# Reading substitutions in a minibinder against a DUF6884 domain-containing protein

The target is a DUF6884 domain-containing protein, possibly a single domain of it.

Target sequence: MKIVLISCVSKKAPQPMQAEELYQSPLFVKSLAYAKKLKPDAIYILSALHHLLPLDKVTAPYNLTLNTMSKKERTEWGKKVVEQLKQVTNLEKDTFVILAGENYLTPIQSHLKHLELPLKGMKIGERLQFLTNKTA

Starting binder sequence: GMTPYEEFKAYLDLPELTPEQLARQKELEEILKARMRAGGLSEEDIDAFESGDMMSEATEAFLRRQ

Predicted structure:
């Protein structure tokens, strides 16, 4: 299978709603649009609070982020994400496309056999331009 | 005029950047990262800023003052 994982962003709607509508930054919106164009078997959000989060799960806004966690806390977060992924994917055979920064990628990276990193080496402006060009 | 952070954010809202605007945004990013380091923010804060991952409220408040 092809699975897309998108990291969460700061700007959120003020009330509970489906996770795909909760996150409102241009980066998230364009990442989701790009992910959908890849026609993957599934798309999940990497959430600091909720770990592996389905797009249709009703989720309240929150302020927790991985970049304020210790290395130990990020490692434990990654283990929980991997446990959830084992329930719905094959870590050895499936391809994982990652649209996330290093704080979210590093704790899960070694557990995933086949990774695609289309944003690697790009900074925020380049990421936005790439995603815009791919979803035009 | 806009502060460096305000100008940087304005470029994030544009649907497309000219080559000149992209070059300016990269310049502002380096200025802001230098200020984050001088202000004692961690490499994890800087990584989140660079990638567009969620930043803490404290990091966002720091950048608004830049």
């Amino acid at each position: 299978m092809k699975i897309v994982l998108i990291s969460c962003v700061s700007k959120k709607a003020p009330q509970p709603m489906q996770a795909e509508e909760l996150y409102q930054s241009p980066l998230f919106v364009k990442s989701l649009a790009y992910a959908k164009k890849l026609k993957p078997d599934a798309i999940y959000i990497l959430s600091a609070l909720h770990h592996l989060l389905p797009l249709d799960k009703v989720t309240a806004p929150y302020n927790l982020t991985l970049n304020t966690m210790s290395k130990k806390e990020r490692t434990e977060w990654g283990k929980k994400v991997v446990e959830q992924l084992k329930q719905v994917t094959n870590l050895e055979k499936d391809t994982f496309v990652i649209l996330a920064g290093e704080n979210y990628l590093t704790p899960i990276q070694s557990h995933l056999k086949h990774l695609e990193l289309p944003l690697k080496g790009m900074k925020i402006g380049e990421r936005l331009q790439f995603l815009t060009n791919k979803t035009a | 005029g806009m502060t460096p952070y305000e100008e940087f954010k304005a470029y994030l809202d544009l649907p497309e950047l000219t080559p000149e605007q992209l070059a300016r945004q990269k310049e502002l990013e380096e200025i802001l990262k230098a200020r984050m380091r001088a202000g004692g923010l961690s490499e994890e804060d800087i990584d989140a800023f660079e990638s567009g991952d969620m930043m803490s409220e404290a990091t966002e408040a720091f950048l608004r003052r830049q």

Every structure and outcome here comes from computational prediction, with nothing measured in the lab.

## 1. Ser56 to Arg

The starting binder is the first reference, the design to beat. Its loop residue Ser56 grazes the target's Thr65, Asn67 and Thr68. The Arg variant is predicted to lose a great deal of affinity and is dropped. It cannot be placed reliably on the target, perhaps because arginine is too bulky here.

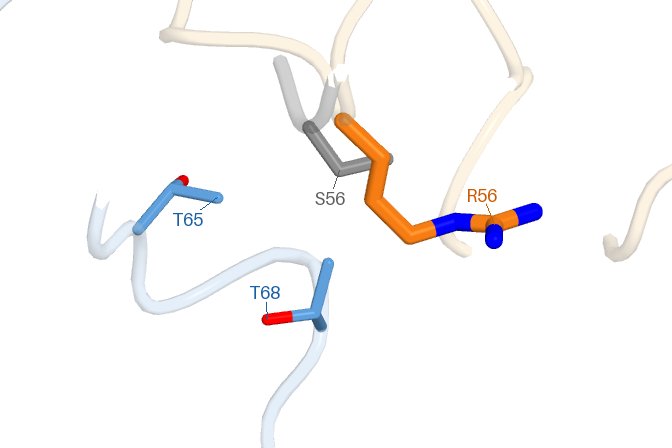
Ser56 to Arg near target Thr65 and Thr68, with the old side chain gray, the new one orange and target residues blue. Here and below, any dashes link polar atoms that lie close in one sampled model; a bond that most other predictions lack is treated as absent in the text.

## 2. Gln25 to Ile

Gln25, in the binder's second helix, lightly touches target Gly125. The model says Ile strengthens the interface, so this variant becomes the reference. Ile25 touches Gly125 just as lightly, and some interactions elsewhere disappear, so the contacts do not explain the gain.

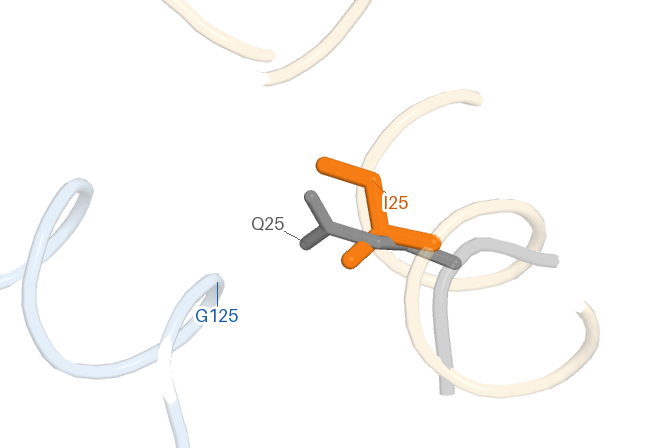
Gln25 to Ile beside target Gly125.

## 3. Asp13 to Met and Met54 to Leu

Asp13, in the binder's first helix, grazes target Pro26. Binder loop residue Met54 nestles against the target's Cys8 to Ser10 and Tyr62 to Thr65 stretches, with backbone hydrogen bonds to Cys8 and Thr65. Predicted affinity falls sharply, and the reference stands. No reliable bound arrangement emerges. Branched leucine may fit the methionine site poorly, but the two effects cannot be separated.

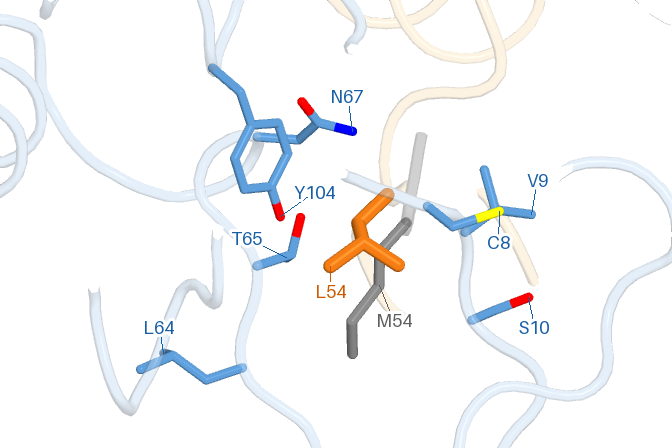
Met54 to Leu among target residues including Cys8, Val9, Leu64 and Thr65.

## 4. Asp13 to Ala

Binder Asp13, at the edge of target Pro26, now changes alone. Ala is a neutral change for predicted binding and is not kept. It also just reaches Pro26, while binder Glu50 regains a salt bridge with target Lys123. The aspartate probably contributes little.

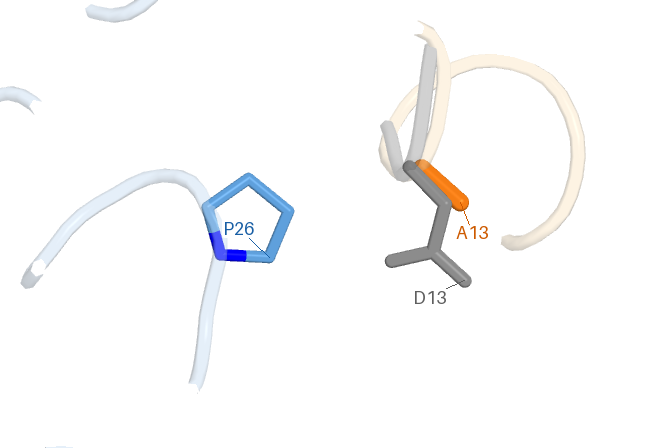
Asp13 to Ala beside target Pro26.

## 5. Glu16 to Asp and Met55 to Gly

Both lie in binder loops: Glu16 brushes target Thr132, and the Met55 backbone hydrogen-bonds to target Ser10. The expected effect is weaker binding, so neither is kept. The binder shifts, leaving Asp16 and Gly55 grazing target Lys30 and Asn67 respectively, and binder Glu44 loses its packing against target Arg74 and Asn103. Flexible glycine may loosen the loop, though either substitution could be responsible.

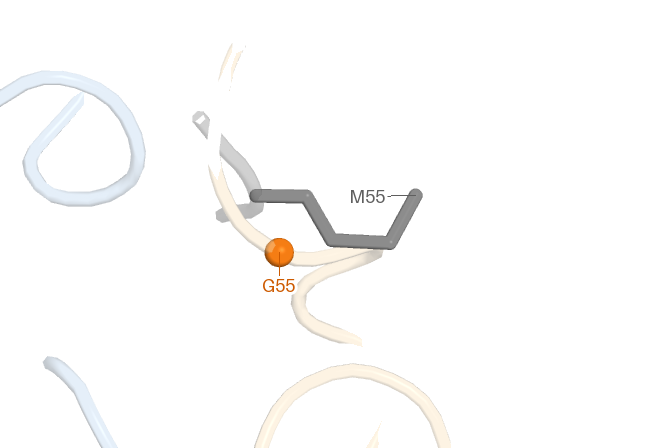
Met55 to Gly, with the old binder overlaid on the new pose and no target residue near enough to draw.

## 6. Met54 to Phe

Binder Met54 lies between the target loops carrying Cys8 and Tyr62. Modelled against the target, the Phe variant shows a loss in affinity and is set aside. Phe54 keeps the same partners and adds target Lys12 and Asn67, so the contacts alone do not explain the loss. A rigid ring may fit less comfortably than flexible methionine.

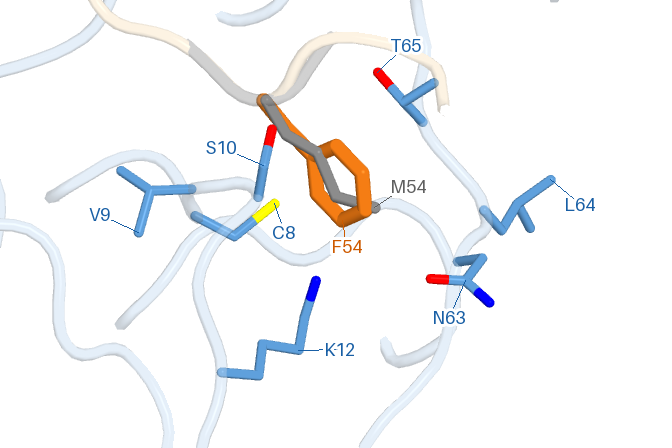
Met54 to Phe among target residues including Cys8, Lys12, Asn63 and Thr65.

## 7. Glu44 to Gln

Glu44, in the binder's third helix, rests against target Arg74 and Asn103, making a salt bridge with the first and a backbone hydrogen bond to the second. The Gln variant is predicted to gain affinity and becomes the reference, with Ile25 retained. Gln44 keeps the Asn103 bond and hydrogen-bonds to Arg74 and the target's Asn67 backbone, while binder Glu50 again pairs with target Lys123. This site seems to prefer an uncharged side chain, possibly because partly burying a charge is costly.

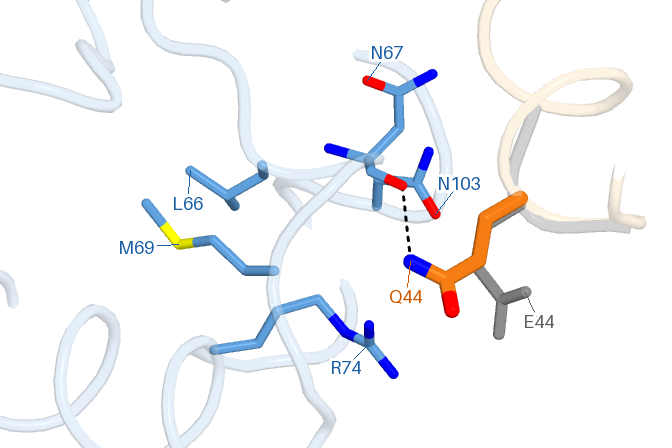
Glu44 to Gln near target Asn67, Arg74 and Asn103.

## 8. Phe8 to Val and Lys26 to Gly

Phe8, in the binder's first helix, leans on target Ile124; Lys26, in its second, forms a salt bridge with target Glu126. The model says the pair leaves interface strength about the same, and the reference stays. Val8 has no lasting contact and Gly26 only grazes target Lys123, but binder Ile25 settles onto target Gly125, which may compensate.

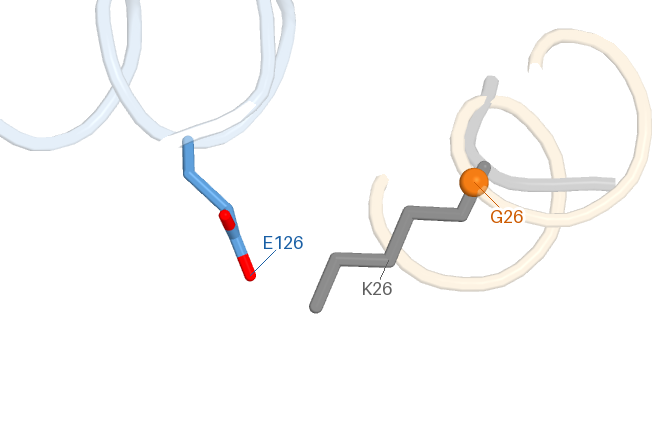
Lys26 to Gly near target Glu126.

## 9. Glu57 to Arg

Glu57, in the binder's fourth helix, lies against target Asn63 and hydrogen-bonds to it. The Arg variant's computed affinity decreases, and it is dropped. Arg57 still touches Asn63, but the hydrogen bond is gone, as is the one from binder Gln44 to target Asn67. Asn63 probably favors a hydrogen-bond acceptor, which arginine's side chain cannot supply.

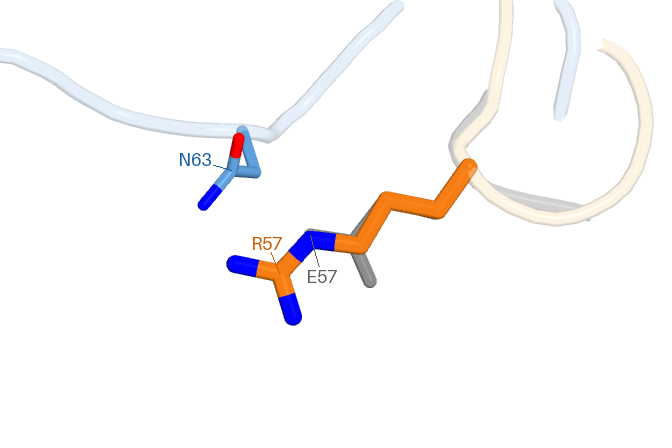
Glu57 to Arg beside target Asn63.

## 10. Leu12 to Arg and Met54 to Glu

Leu12, in the binder's first helix, contacts target Ile124 and Leu128, while binder Met54 sits between its two target loops. Together the substitutions are a setback for predicted binding and are discarded. Arg12 keeps only Leu128. Glu54 gains a salt bridge with target Lys12 but stops packing against target Cys8, Tyr62, Asn63 and Leu64. Both sites probably prefer nonpolar side chains, though their shares of the loss are unknown.

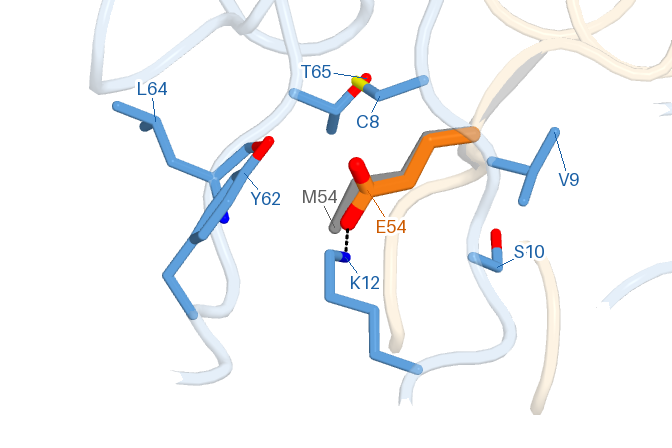
Met54 to Glu among target residues including Cys8, Lys12, Tyr62 and Leu64.

## 11. Leu12 to Tyr

Binder Leu12 covers the target's nonpolar Ile124 and Leu128. With Tyr, binding is expected to get neither stronger nor weaker, so Leu stays. The ring reaches both residues, suggesting that another large hydrophobic surface can do the same job, while polar contacts elsewhere reshuffle.

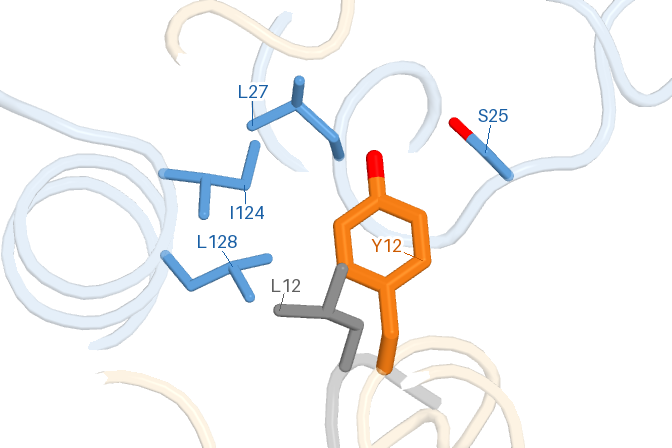
Leu12 to Tyr near target Leu27, Ile124 and Leu128.

## 12. Met54 to Phe alongside Gln44

In the reference carrying Gln44, binder Met54 still spans both target loops. Modelled in this background, Phe gives a loss in affinity and is again rejected. It contacts only target Cys8, Val9 and Ser10, and binder positions 54 and 55 lose their backbone hydrogen bonds to the target. The ring plausibly keeps the loop from seating well.

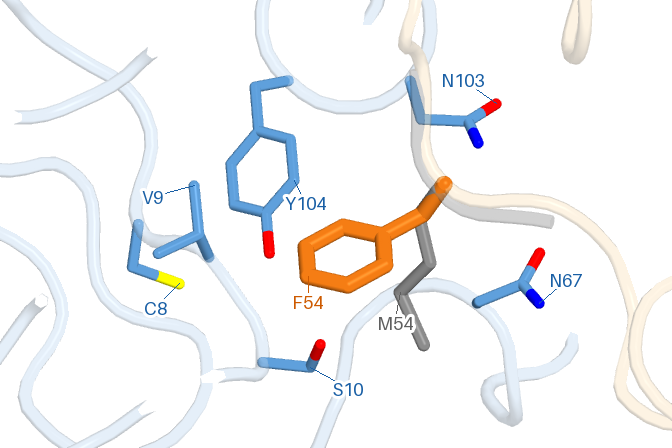
Met54 to Phe near target Cys8, Val9 and Ser10, with the old binder overlaid on the new pose.

## 13. Glu30 to Gln

Glu30, in the binder's second helix, makes a salt bridge with target Lys123. The Gln variant is predicted to roughly match the reference's affinity and is not adopted. Gln30 makes no persistent contact, but binder Lys33 no longer sits near Lys123, so lost attraction and relieved repulsion may cancel.

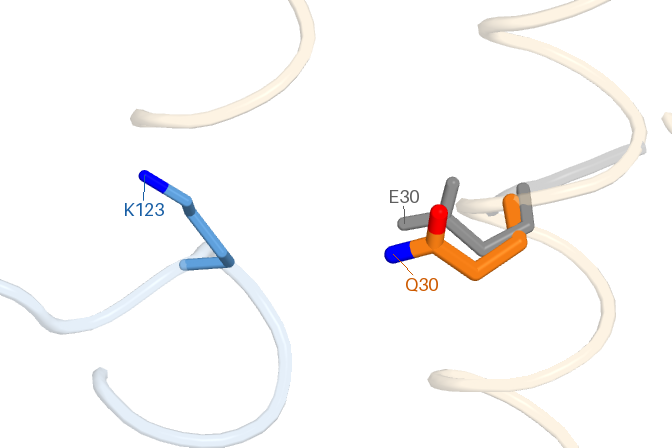
Glu30 to Gln near target Lys123.

## 14. Thr59 to Tyr

Thr59, in the binder's fourth helix, just reaches target Asn67. The model says Tyr greatly weakens the interface, so Thr stays. Tyr59 finds no stable partner. Binder Ser51 and Asp53 gain contacts along target Gly101 to Asn103, while binder Gln44 loses its hydrogen bonds to target Asn67 and Asn103. The large ring may disturb how neighboring segments sit.

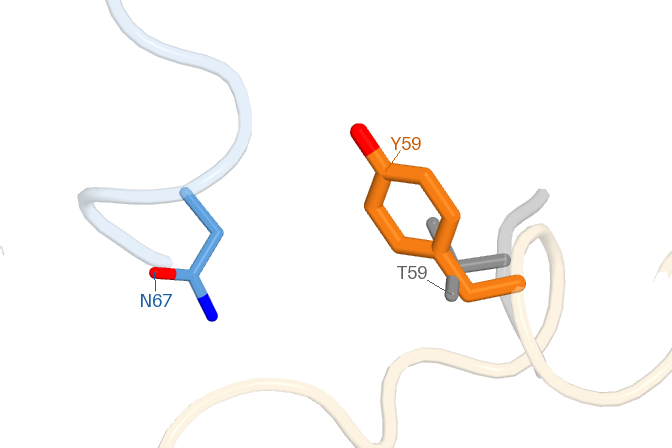
Thr59 to Tyr near target Asn67.

## 15. Lys33 to Trp

Lys33, in the binder's second helix, holds its positive charge close to that of target Lys123. The Trp variant's predicted affinity is essentially maintained, and the reference is unchanged. Trp33 lies against Lys123, removing the repulsion, but binder Lys26 and Glu50 lose their salt bridges, which may offset any benefit.

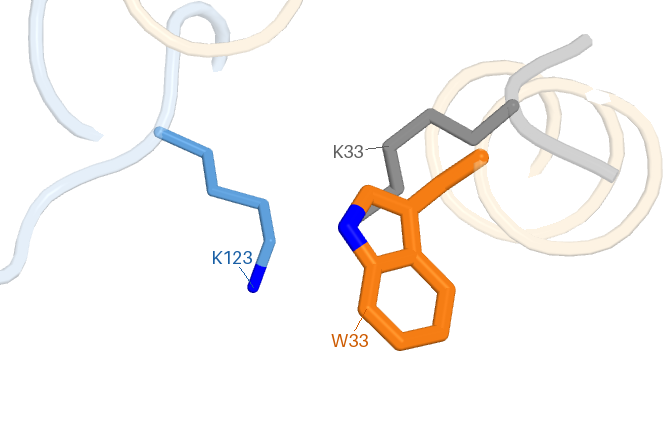
Lys33 to Trp beside target Lys123.

## 16. Leu12 to Lys

Binder Leu12 rests on target Ile124 and Leu128. Introducing Lys is a setback for predicted binding and is not carried forward. Lys12 only skims those residues and target Pro26. Together with the Arg and Tyr variants, this suggests that the patch favors hydrophobic cover over a charged side chain.

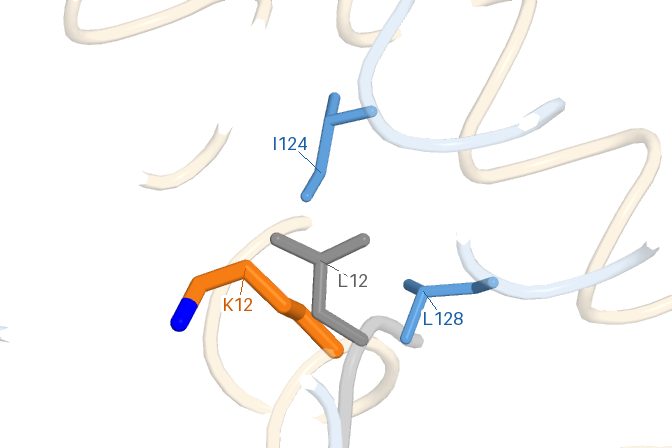
Leu12 to Lys near target Ile124 and Leu128.

## 17. Leu22 to Tyr and Gln44 to Leu

Leu22, in the binder's second helix, contacts target Gly125 and Gln129. Binder Gln44 hydrogen-bonds to target Asn67, Arg74 and Asn103. The expected effect of the pair is stronger binding, and both enter the reference. Tyr22 lies against target Leu128 and Gln129 and hydrogen-bonds to target Thr132. Leu44 packs against all three of glutamine's partners and keeps the backbone bond to Asn103. Tyrosine's longer reach and leucine's nonpolar surface could each help, but neither is tested alone.

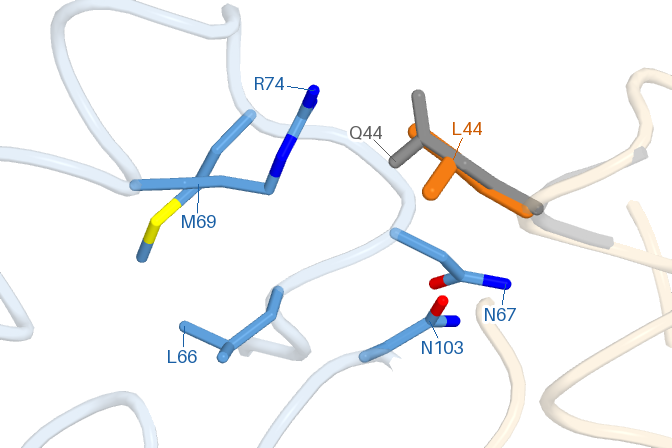
Gln44 to Leu near target Asn67, Arg74 and Asn103.

## The final design and what the target asks for

Variant 17 is the best overall, with predicted binding far better than the start. Relative to the starting binder, it carries Leu22 to Tyr, Gln25 to Ile and Glu44 to Leu.

Final sequence: GMTPYEEFKAYLDLPELTPEQYARIKELEEILKARMRAGGLSELDIDAFESGDMMSEATEAFLRRQ

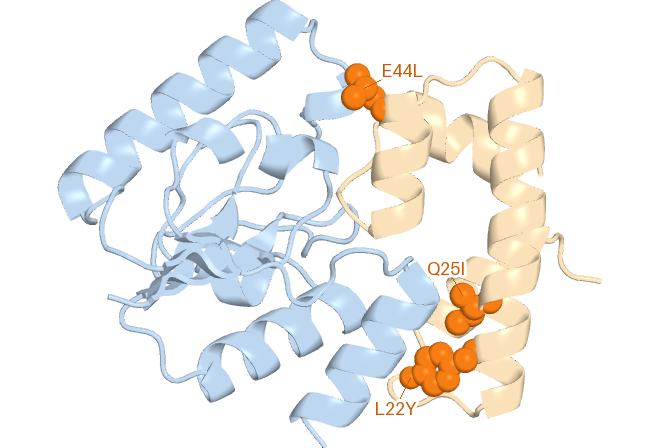
The final complex, with the target pale blue, the binder pale orange and side chains that differ from the start as orange spheres.

The predictions favor flexible, nonpolar methionine at binder position 54, between two target loops. Around it, binder Asp53, the Met55 backbone and Glu57 hydrogen-bond to target Ser7, Ser10 and Asn63 respectively. On the target helix carrying Ile124 and Leu128, they favor Leu or Tyr at binder position 12. Position 44 fares better uncharged, as Gln or as Leu paired with Tyr22, and Ile is preferred to Gln at 25.

The predictions disfavor Phe at binder position 54, Lys at 12, Arg at 57 and, most strongly among single substitutions, bulky Arg at 56 or Tyr at 59. Leu or Glu at 54 and Gly at 55 are suspect, though tested only in pairs. Salt bridges to target Lys123 and Glu126 appear expendable, so the priority is a well-seated loop and hydrophobic cover that fits.